# Shaping a minibinder against L-2-amino-thiazoline-4-carboxylic acid hydrolase

The target is L-2-amino-thiazoline-4-carboxylic acid hydrolase from Actinomycetota.

Target sequence: MDEIAALEQSRAETRSAFENRALMYAYIYDELEAELGAERATAIMKRAVFRRGLEIGEKYRSAADAGDLAEVGRMFVEGSPVGGALFEPGIESFEQGSGSIVLRMTGCPLKDAWRAAGYSAEQIDHLCDIAAAVDHGTFEGAGLDLRFLDRQACVGSDACLLELRLRER

Starting binder sequence: GEKILSEEKIEELKKWFFDEVVKPYGNVSNKPLKLRLDDLDYSFYYLLIYGKVTEEEGEKLLEEGKKLKEELKKAKQ

Co-folded model of the target and the binder:
Amino acid sequence: MDEIAALEQSRAETRSAFENRALMYAYIYDELEAELGAERATAIMKRAVFRRGLEIGEKYRSAADAGDLAEVGRMFVEGSPVGGALFEPGIESFEQGSGSIVLRMTGCPLKDAWRAAGYSAEQIDHLCDIAAAVDHGTFEGAGLDLRFLDRQACVGSDACLLELRLRER
Amino acid sequence: GEKILSEEKIEELKKWFFDEVVKPYGNVSNKPLKLRLDDLDYSFYYLLIYGKVTEEEGEKLLEEGKKLKEELKKAKQ
């Protein structure tokens, strides 16, 4: 298999893995909701996703502890799967010394998979809220304050905008 | 070091946030306020337990919750 063909196969498998994760989120939520109600189902899933975020956040801790938000932003963009083709990450705004940075994502393979599976806009918004627990776990676990200035699954939105702020100490 | 919040204080903050913010104002339709509520929900229910939050950080979190409560009150019909 030549190198170009192997790369394209790897990219396709990566996208498929995200699609599978998205469907498992949705199906697991549906089963939990049917048995326990929406409130309990949501809490269980957010707890699990947040804990995974805490693990991911360990890699950001050194840069966050140093107050190096430029490095946090670089790691976020460069660490995105498939060279950024899936989530389309970027830096929306950053000024050195300001104590904050706004990260951006304009793509979401989870959102795309839920839409293709026929979930409503309201259902997708809720599943995105559950999935956002990973970002909260990652950056809050690393010691930063996170605010979503926007989430791309919200009505009228076209991007996720994550404002990270250094915590005062 | 800073002193980490006790389990008793964590439960007190979680109960306060639910009783005083989420229960009375959680159906907000204003998108900026909805997003702020979603963000604080993570902090009050997950970060406090798993993030080993200091007493000072907990006080700042409570302050943010009180600010959000006041804004939600103004936005309610």

The structures and binding effects described here are all computed predictions, not measurements.

## Along the binder's second helix

Would the L35Y variant be a stronger or a weaker candidate for binding the target?

Result: Weaker, by prediction, so the starting design remains the parent, the design on which new mutations are made. Binder L35 rests against target D150 and R151, whereas the tyrosine variant cannot be placed reliably on the target. The ring may be too bulky for the site, though no contacts are available to confirm this.

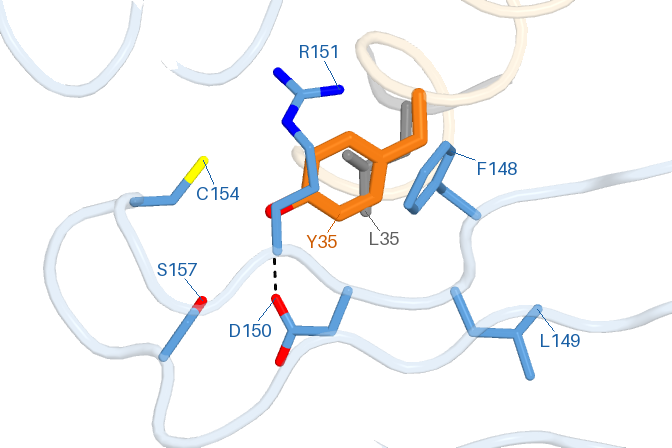
L35Y near target D150 and R151, with the old side chain gray, the new one orange and target residues blue. Only one of the repeated predictions is pictured each time, with dashes for its possible hydrogen bonds; some don't hold up in repeat predictions, and the text doesn't count them.

Could Y46S boost the binder's affinity for the target?

Result: No, it is predicted to reduce binding, and the parent stays. Binder Y46 lies against target K46, R47 and F50. With serine, the model finds no dependable arrangement of the complex. A small polar group is perhaps a poor partner for a phenyl ring and the hydrocarbon stems of lysine and arginine.

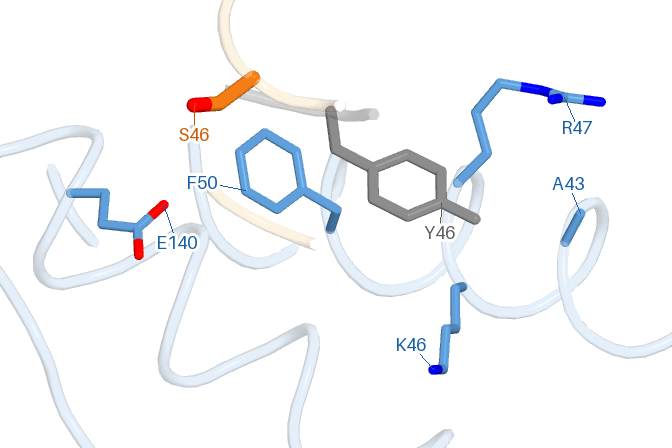
Y46S beside target K46, R47 and F50.

Does K31E improve recognition of the target?

Result: No, predicted recognition worsens, and the mutation is dropped. Binder K31 forms a salt bridge with target D150 and a hydrogen bond to target S157. Glutamate would put a negative charge beside that aspartate. Repulsion is a plausible cause, although where this candidate sits on the target is uncertain.

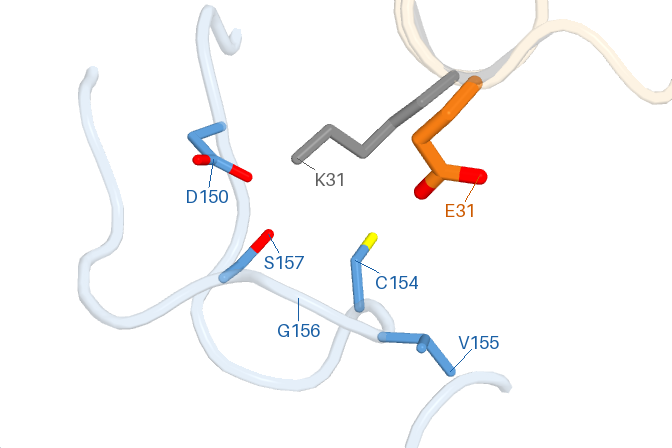
K31E, laid onto the parent's pose, near target D150 and S157.

What is the net effect on binding when the parent takes on Y50F?

Result: Essentially none is predicted, so the parent is kept. Binder Y50 touches target R47, F50, R51 and L54, while phenylalanine keeps only F50 and L54. This suggests that the hydroxyl and the arginine contacts add little as long as an aromatic ring covers the hydrophobic patch.

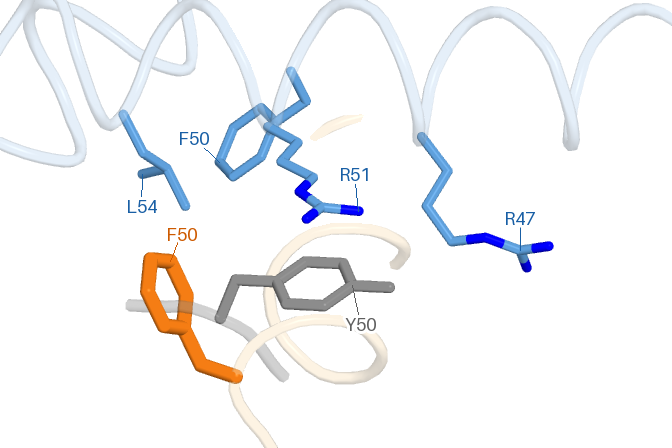
Y50F against target R47, F50, R51 and L54.

Does Y42T hurt or help binding to the target?

Result: It helps greatly in the prediction, and this candidate becomes the parent. Binder Y42 leans on target K46, A133 and H136 and hydrogen-bonds to the backbone of target D129 and A133. Threonine still touches A133 and H136, and it hydrogen-bonds to K46.

Elsewhere, binder F18 now meets target E39 and binder D38 packs against target D129, while binder L47 loses target E140. The smaller side chain may let the helix settle more comfortably onto the target.

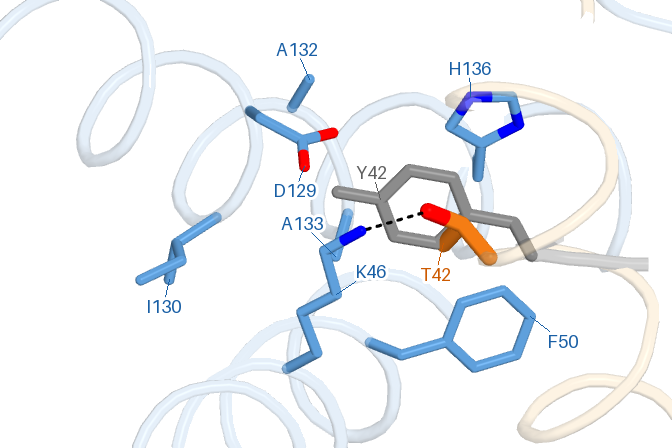
Y42T among target K46, D129, A133 and H136.

Would adding Y46A make a stronger or a weaker candidate?

Result: Stronger, the model indicates, and Y46A joins Y42T in the parent. Alanine gives up the tyrosine's contact with target K46 and its hydrogen bond to the backbone of target A43, yet still touches target R47 and F50. A methyl group apparently suffices here.

Alanine is less polar than serine and favors helices more, which could explain their opposite outcomes. Serine, however, was tried before Y42T, so the comparison is imperfect.

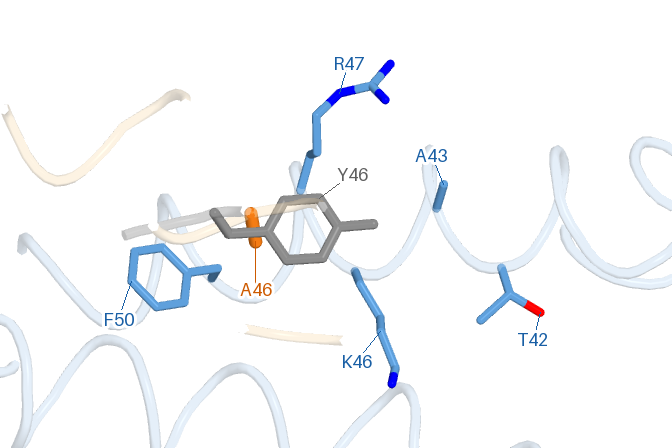
Y46A beside target A43, K46, R47 and F50.

## Across the target's charged surface

Could F18K and L35K together boost affinity?

Result: No, they are expected to reduce binding sharply, and neither is kept. Binder position 18 trades its contact with target E39 for one with target R167. Binder position 35 loses target D150 and R151 and finds no lasting partner. The whole binder sits differently, possibly because two hydrophobic side chains have become charged, but the two effects cannot be separated.

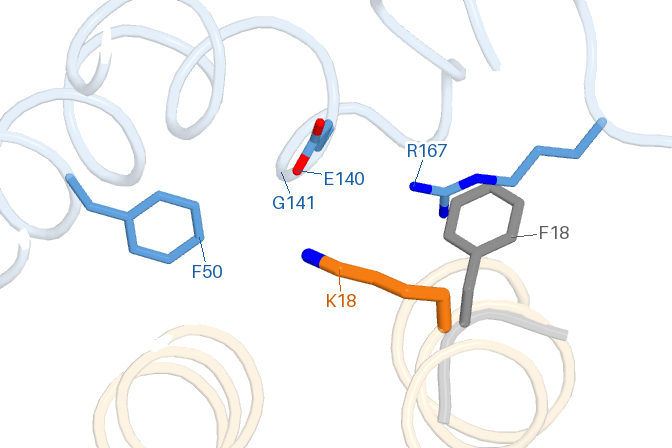
F18K near target F50, E140 and R167, with the old binder laid onto the new pose.

Does pairing D38E with L47Y improve recognition of the target?

Result: Yes, predicted recognition improves, and both mutations pass into the parent. Binder E38 repeats the aspartate's interactions, including a salt bridge with target R151 and a close approach to the acidic target residues D125 and D129. Binder Y47 keeps leucine's contact with target F50 and adds a hydrogen bond to target R167, while binder D39 stops packing against target F148.

The new hydrogen bond is a tempting explanation, but neither mutation is tested alone, so the gain belongs to the pair.

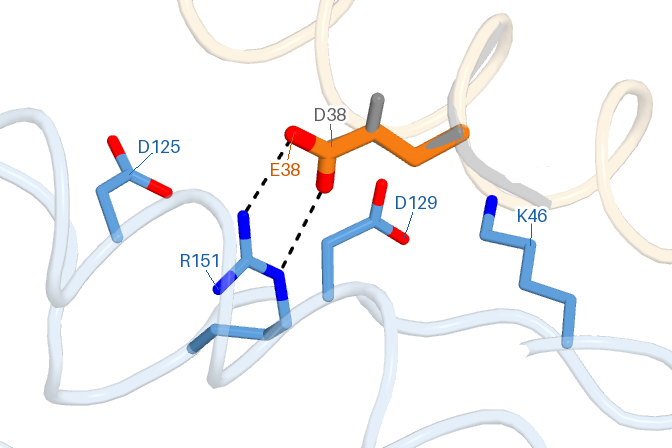
D38E among target K46, D125, D129 and R151.

What is the net effect on binding of giving the parent A46R?

Result: A large computed loss, so alanine stays. The arginine still touches target F50, but it loses target R47 and comes close to the positive charge of target R167. Binder Y47 also slips off target F50, and the hydrogen bonds from binder E38 to target K46 and from binder Y45 to target E39 disappear. A long, positive side chain probably fits poorly in these basic surroundings.

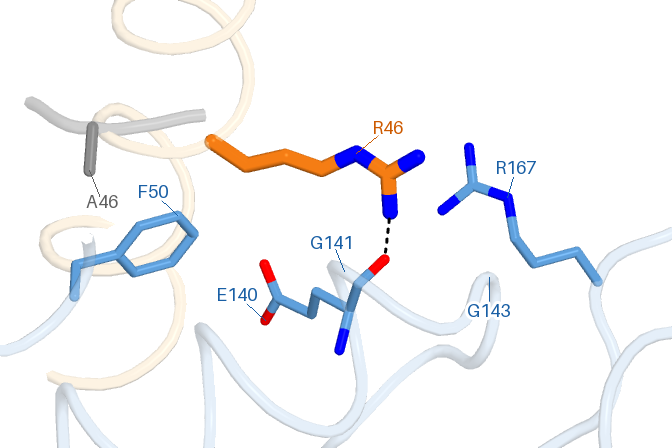
A46R near target F50, E140 and R167, with the old binder laid onto the new pose.

Does L35R combined with E38D hurt or help binding?

Result: It hurts badly in the model, and the pair is discarded. Binder R35 gains a salt bridge with target D150 but lacks leucine's contact with target R151. Meanwhile binder K31 loses its own bridge to D150, as though the two compete for one partner.

Binder D38 keeps the bridge to target R151 but loses the backbone hydrogen bond to target K46. Either mutation could contribute, and a new salt bridge evidently does not guarantee a gain.

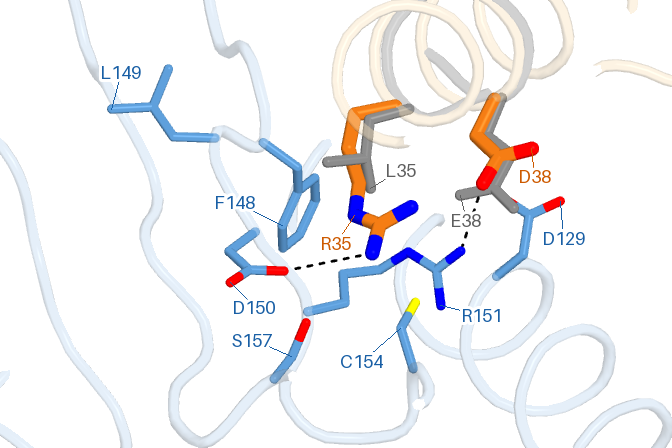
E38D and L35R near target D129, D150 and R151.

## The flanks, around target R167 and D150

Would Y47E yield a stronger or a weaker candidate?

Result: Far weaker, by prediction, so the parent is unchanged. Binder Y47 offers a ring to target F50 and a hydrogen bond to target R167. Glutamate could in principle pair with that arginine, but no trustworthy placement of the binder emerges. Losing the ring and bringing a negative charge near target E140 are both possible causes.

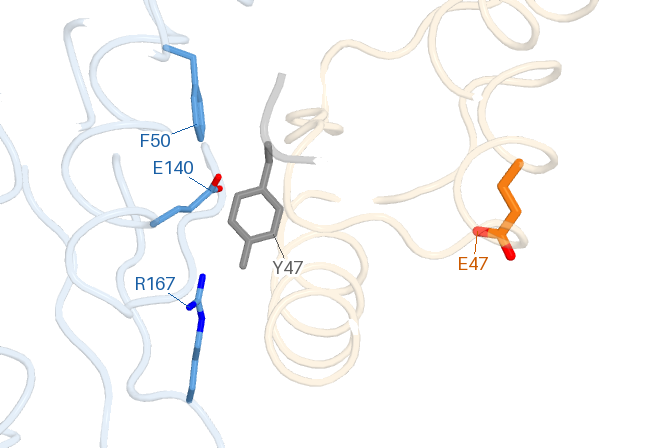
Y47E, laid onto the parent's pose, near target F50, E140 and R167.

Could E56Q boost the binder's affinity?

Result: No, binding is expected to stay about level, and the mutation is not adopted. Binder position 56 lies on the third helix, where neither glutamate nor glutamine holds a persistent contact with the target. Binder D39 regains its packing against target F148, with no evident benefit.

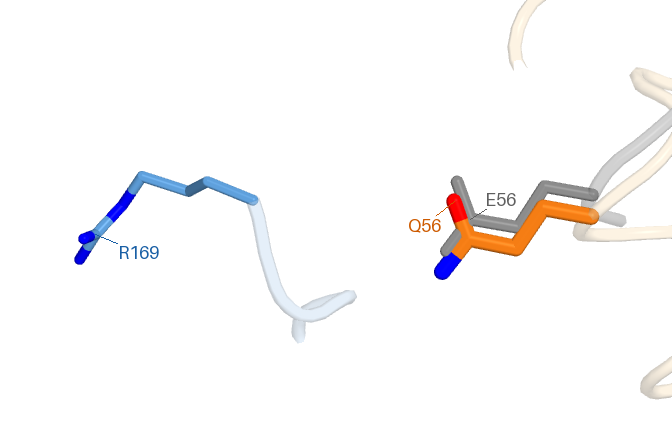
E56Q shown with target R169.

Does K31Y give better recognition of the target?

Result: No, modelled recognition worsens, and lysine stays. Tyrosine hydrogen-bonds to target D150 and the backbone of target R151, and it touches target C154. In exchange, the salt bridge with D150 and the hydrogen bond to target S157 are lost, and binder L35 comes away from D150 and R151. The new contacts apparently fail to make up for these losses.

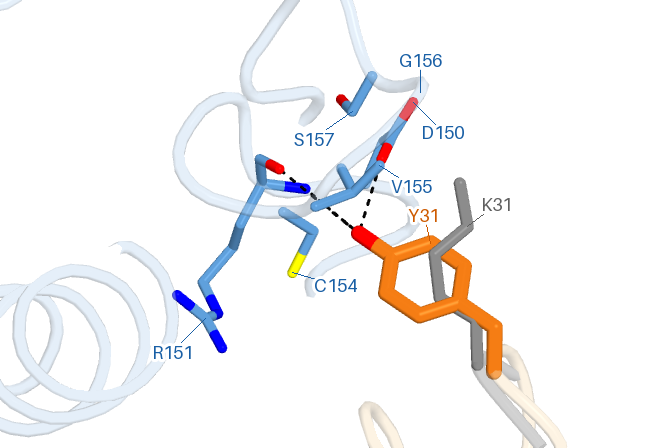
K31Y beside target D150, R151, C154 and S157.

What is the net effect on binding of introducing Y47M?

Result: A large predicted loss, so tyrosine is retained. Methionine holds neither target F50 nor target R167. Binder A46 also loses target R47, and binder E38 and Y45 lose their hydrogen bonds to target K46 and E39, respectively. New contacts, such as binder I49 on target F50, do not compensate. Together with Y47E, this suggests that neither charge nor flexible hydrophobic bulk can replace a ring bearing a hydroxyl.

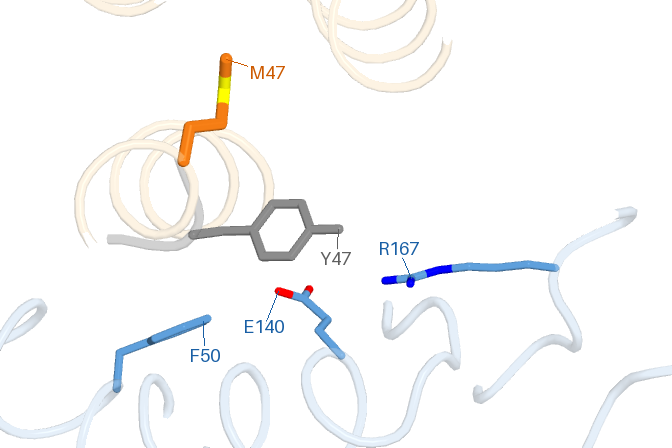
Y47M near target F50, E140 and R167.

## The target helix bearing E39 and K46

Does D41E hurt or help binding to the target?

Result: Neither, as far as the prediction shows, and the parent stands. Both acids at binder position 41 form a salt bridge with target K46, although the longer glutamate also approaches the negative charge of target D129. With the bridge intact, side-chain length seems to matter little.

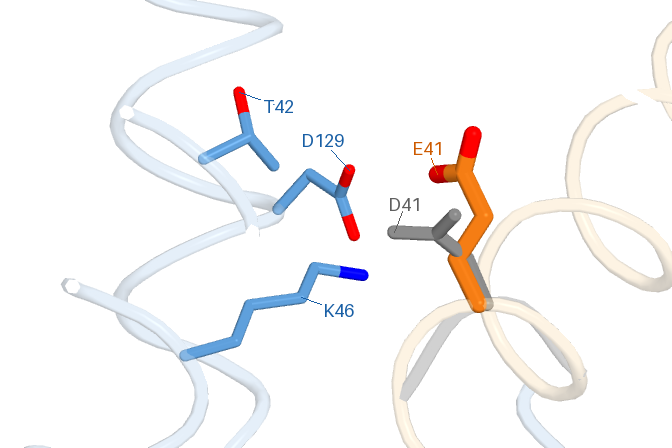
D41E near target T42, K46 and D129.

Would the Y45A variant be a stronger or a weaker candidate?

Result: Neither; it is computed to be roughly equivalent and is not carried forward. Alanine at binder position 45 keeps the contact with target A43 but cannot hydrogen-bond to target E39. The backbone hydrogen bond from binder E38 to target K46 also goes. Both bonds therefore look dispensable, and their loss alone is unlikely to explain the outcomes of A46R and Y47M.

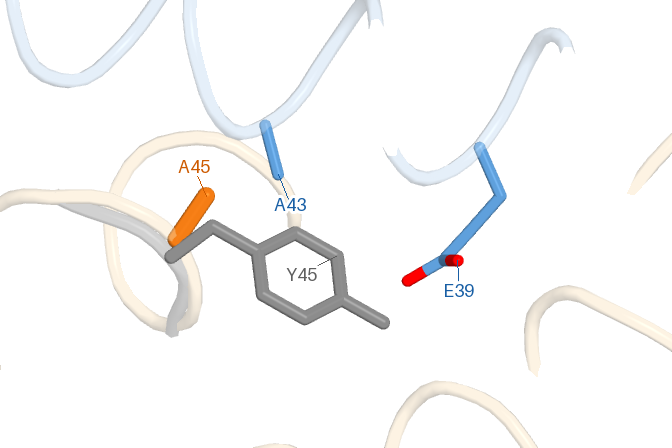
Y45A beside target E39 and A43.

## The target strand and loop around D150

Could K31S boost affinity for the target?

Result: No, it is predicted to reduce binding, so the parent keeps its lysine. The short serine makes no stable contact, leaving target D150 and S157 without their partner at this position. Glutamate, tyrosine and serine all fall short here, which suggests that the site favors lysine's combination of reach and positive charge.

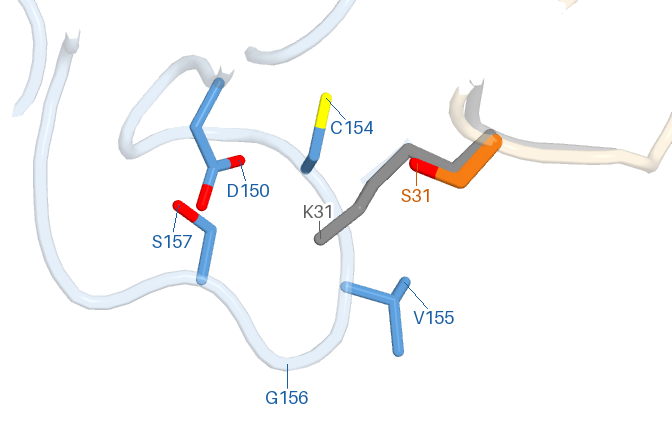
K31S near target D150 and S157.

Does F18P together with L35M improve recognition of the target?

Result: No, predicted recognition is far worse, and both mutations are rejected. Binder P18 loses phenylalanine's contact with target E39. Binder M35 spreads across target F148, L149, D150 and R151, but the binder shifts, its A46 leaves target R47, and its R36 comes up against the like charge of target R147.

Proline lacks the backbone hydrogen-bond donor that a helix uses, so it may distort the binder's first helix. This candidate cannot show how much of the loss each mutation causes.

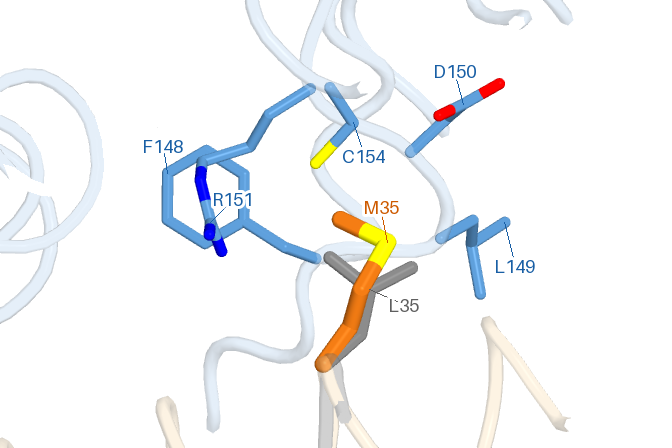
L35M against target F148, L149, D150 and R151.

## The interface as a whole

The best design carries D38E, Y42T, Y46A and L47Y. It is predicted to bind far better than the starting design, and its interface is modelled with confidence.

Final binder sequence: GEKILSEEKIEELKKWFFDEVVKPYGNVSNKPLKLRLEDLDTSFYAYLIYGKVTEEEGEKLLEEGKKLKEELKKAKQ

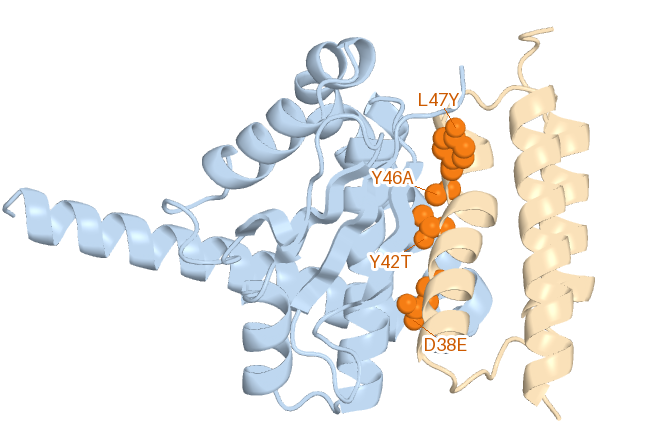
The whole final complex, with the target pale blue, the binder pale orange and the side chains that differ from the start as orange spheres.

The predictions favor a binder whose second helix carries the interface. At one end, they favor lysine at binder position 31, facing target D150 and S157, and leucine at 35, against target D150 and R151. Binder K34, E38 and D41 form salt bridges with target D125, R151 and K46, respectively, and binder D39 hydrogen-bonds to target H136 and the backbone of target F148. Either acid serves at 41, while positions 34 and 39 are untested.

Further along the binder, the predictions favor small side chains in the middle of the contact face: threonine at 42 and, in its company, alanine at 46. Aromatic rings follow, with tyrosine at 47 reaching target F50 and R167, and tyrosine or phenylalanine at 50 covering target F50. Binder position 45 tolerates alanine, and 56 tolerates glutamine.

The predictions argue against removing the binder's positive charge at 31, placing tyrosine at 35, using serine or arginine at 46, or exchanging the tyrosine at 47 for glutamate or methionine. They also disfavor replacing binder F18 and L35 together. Above all, they favor side chains that fit without displacing their neighbors, since several candidates gain new contacts and still lose predicted affinity.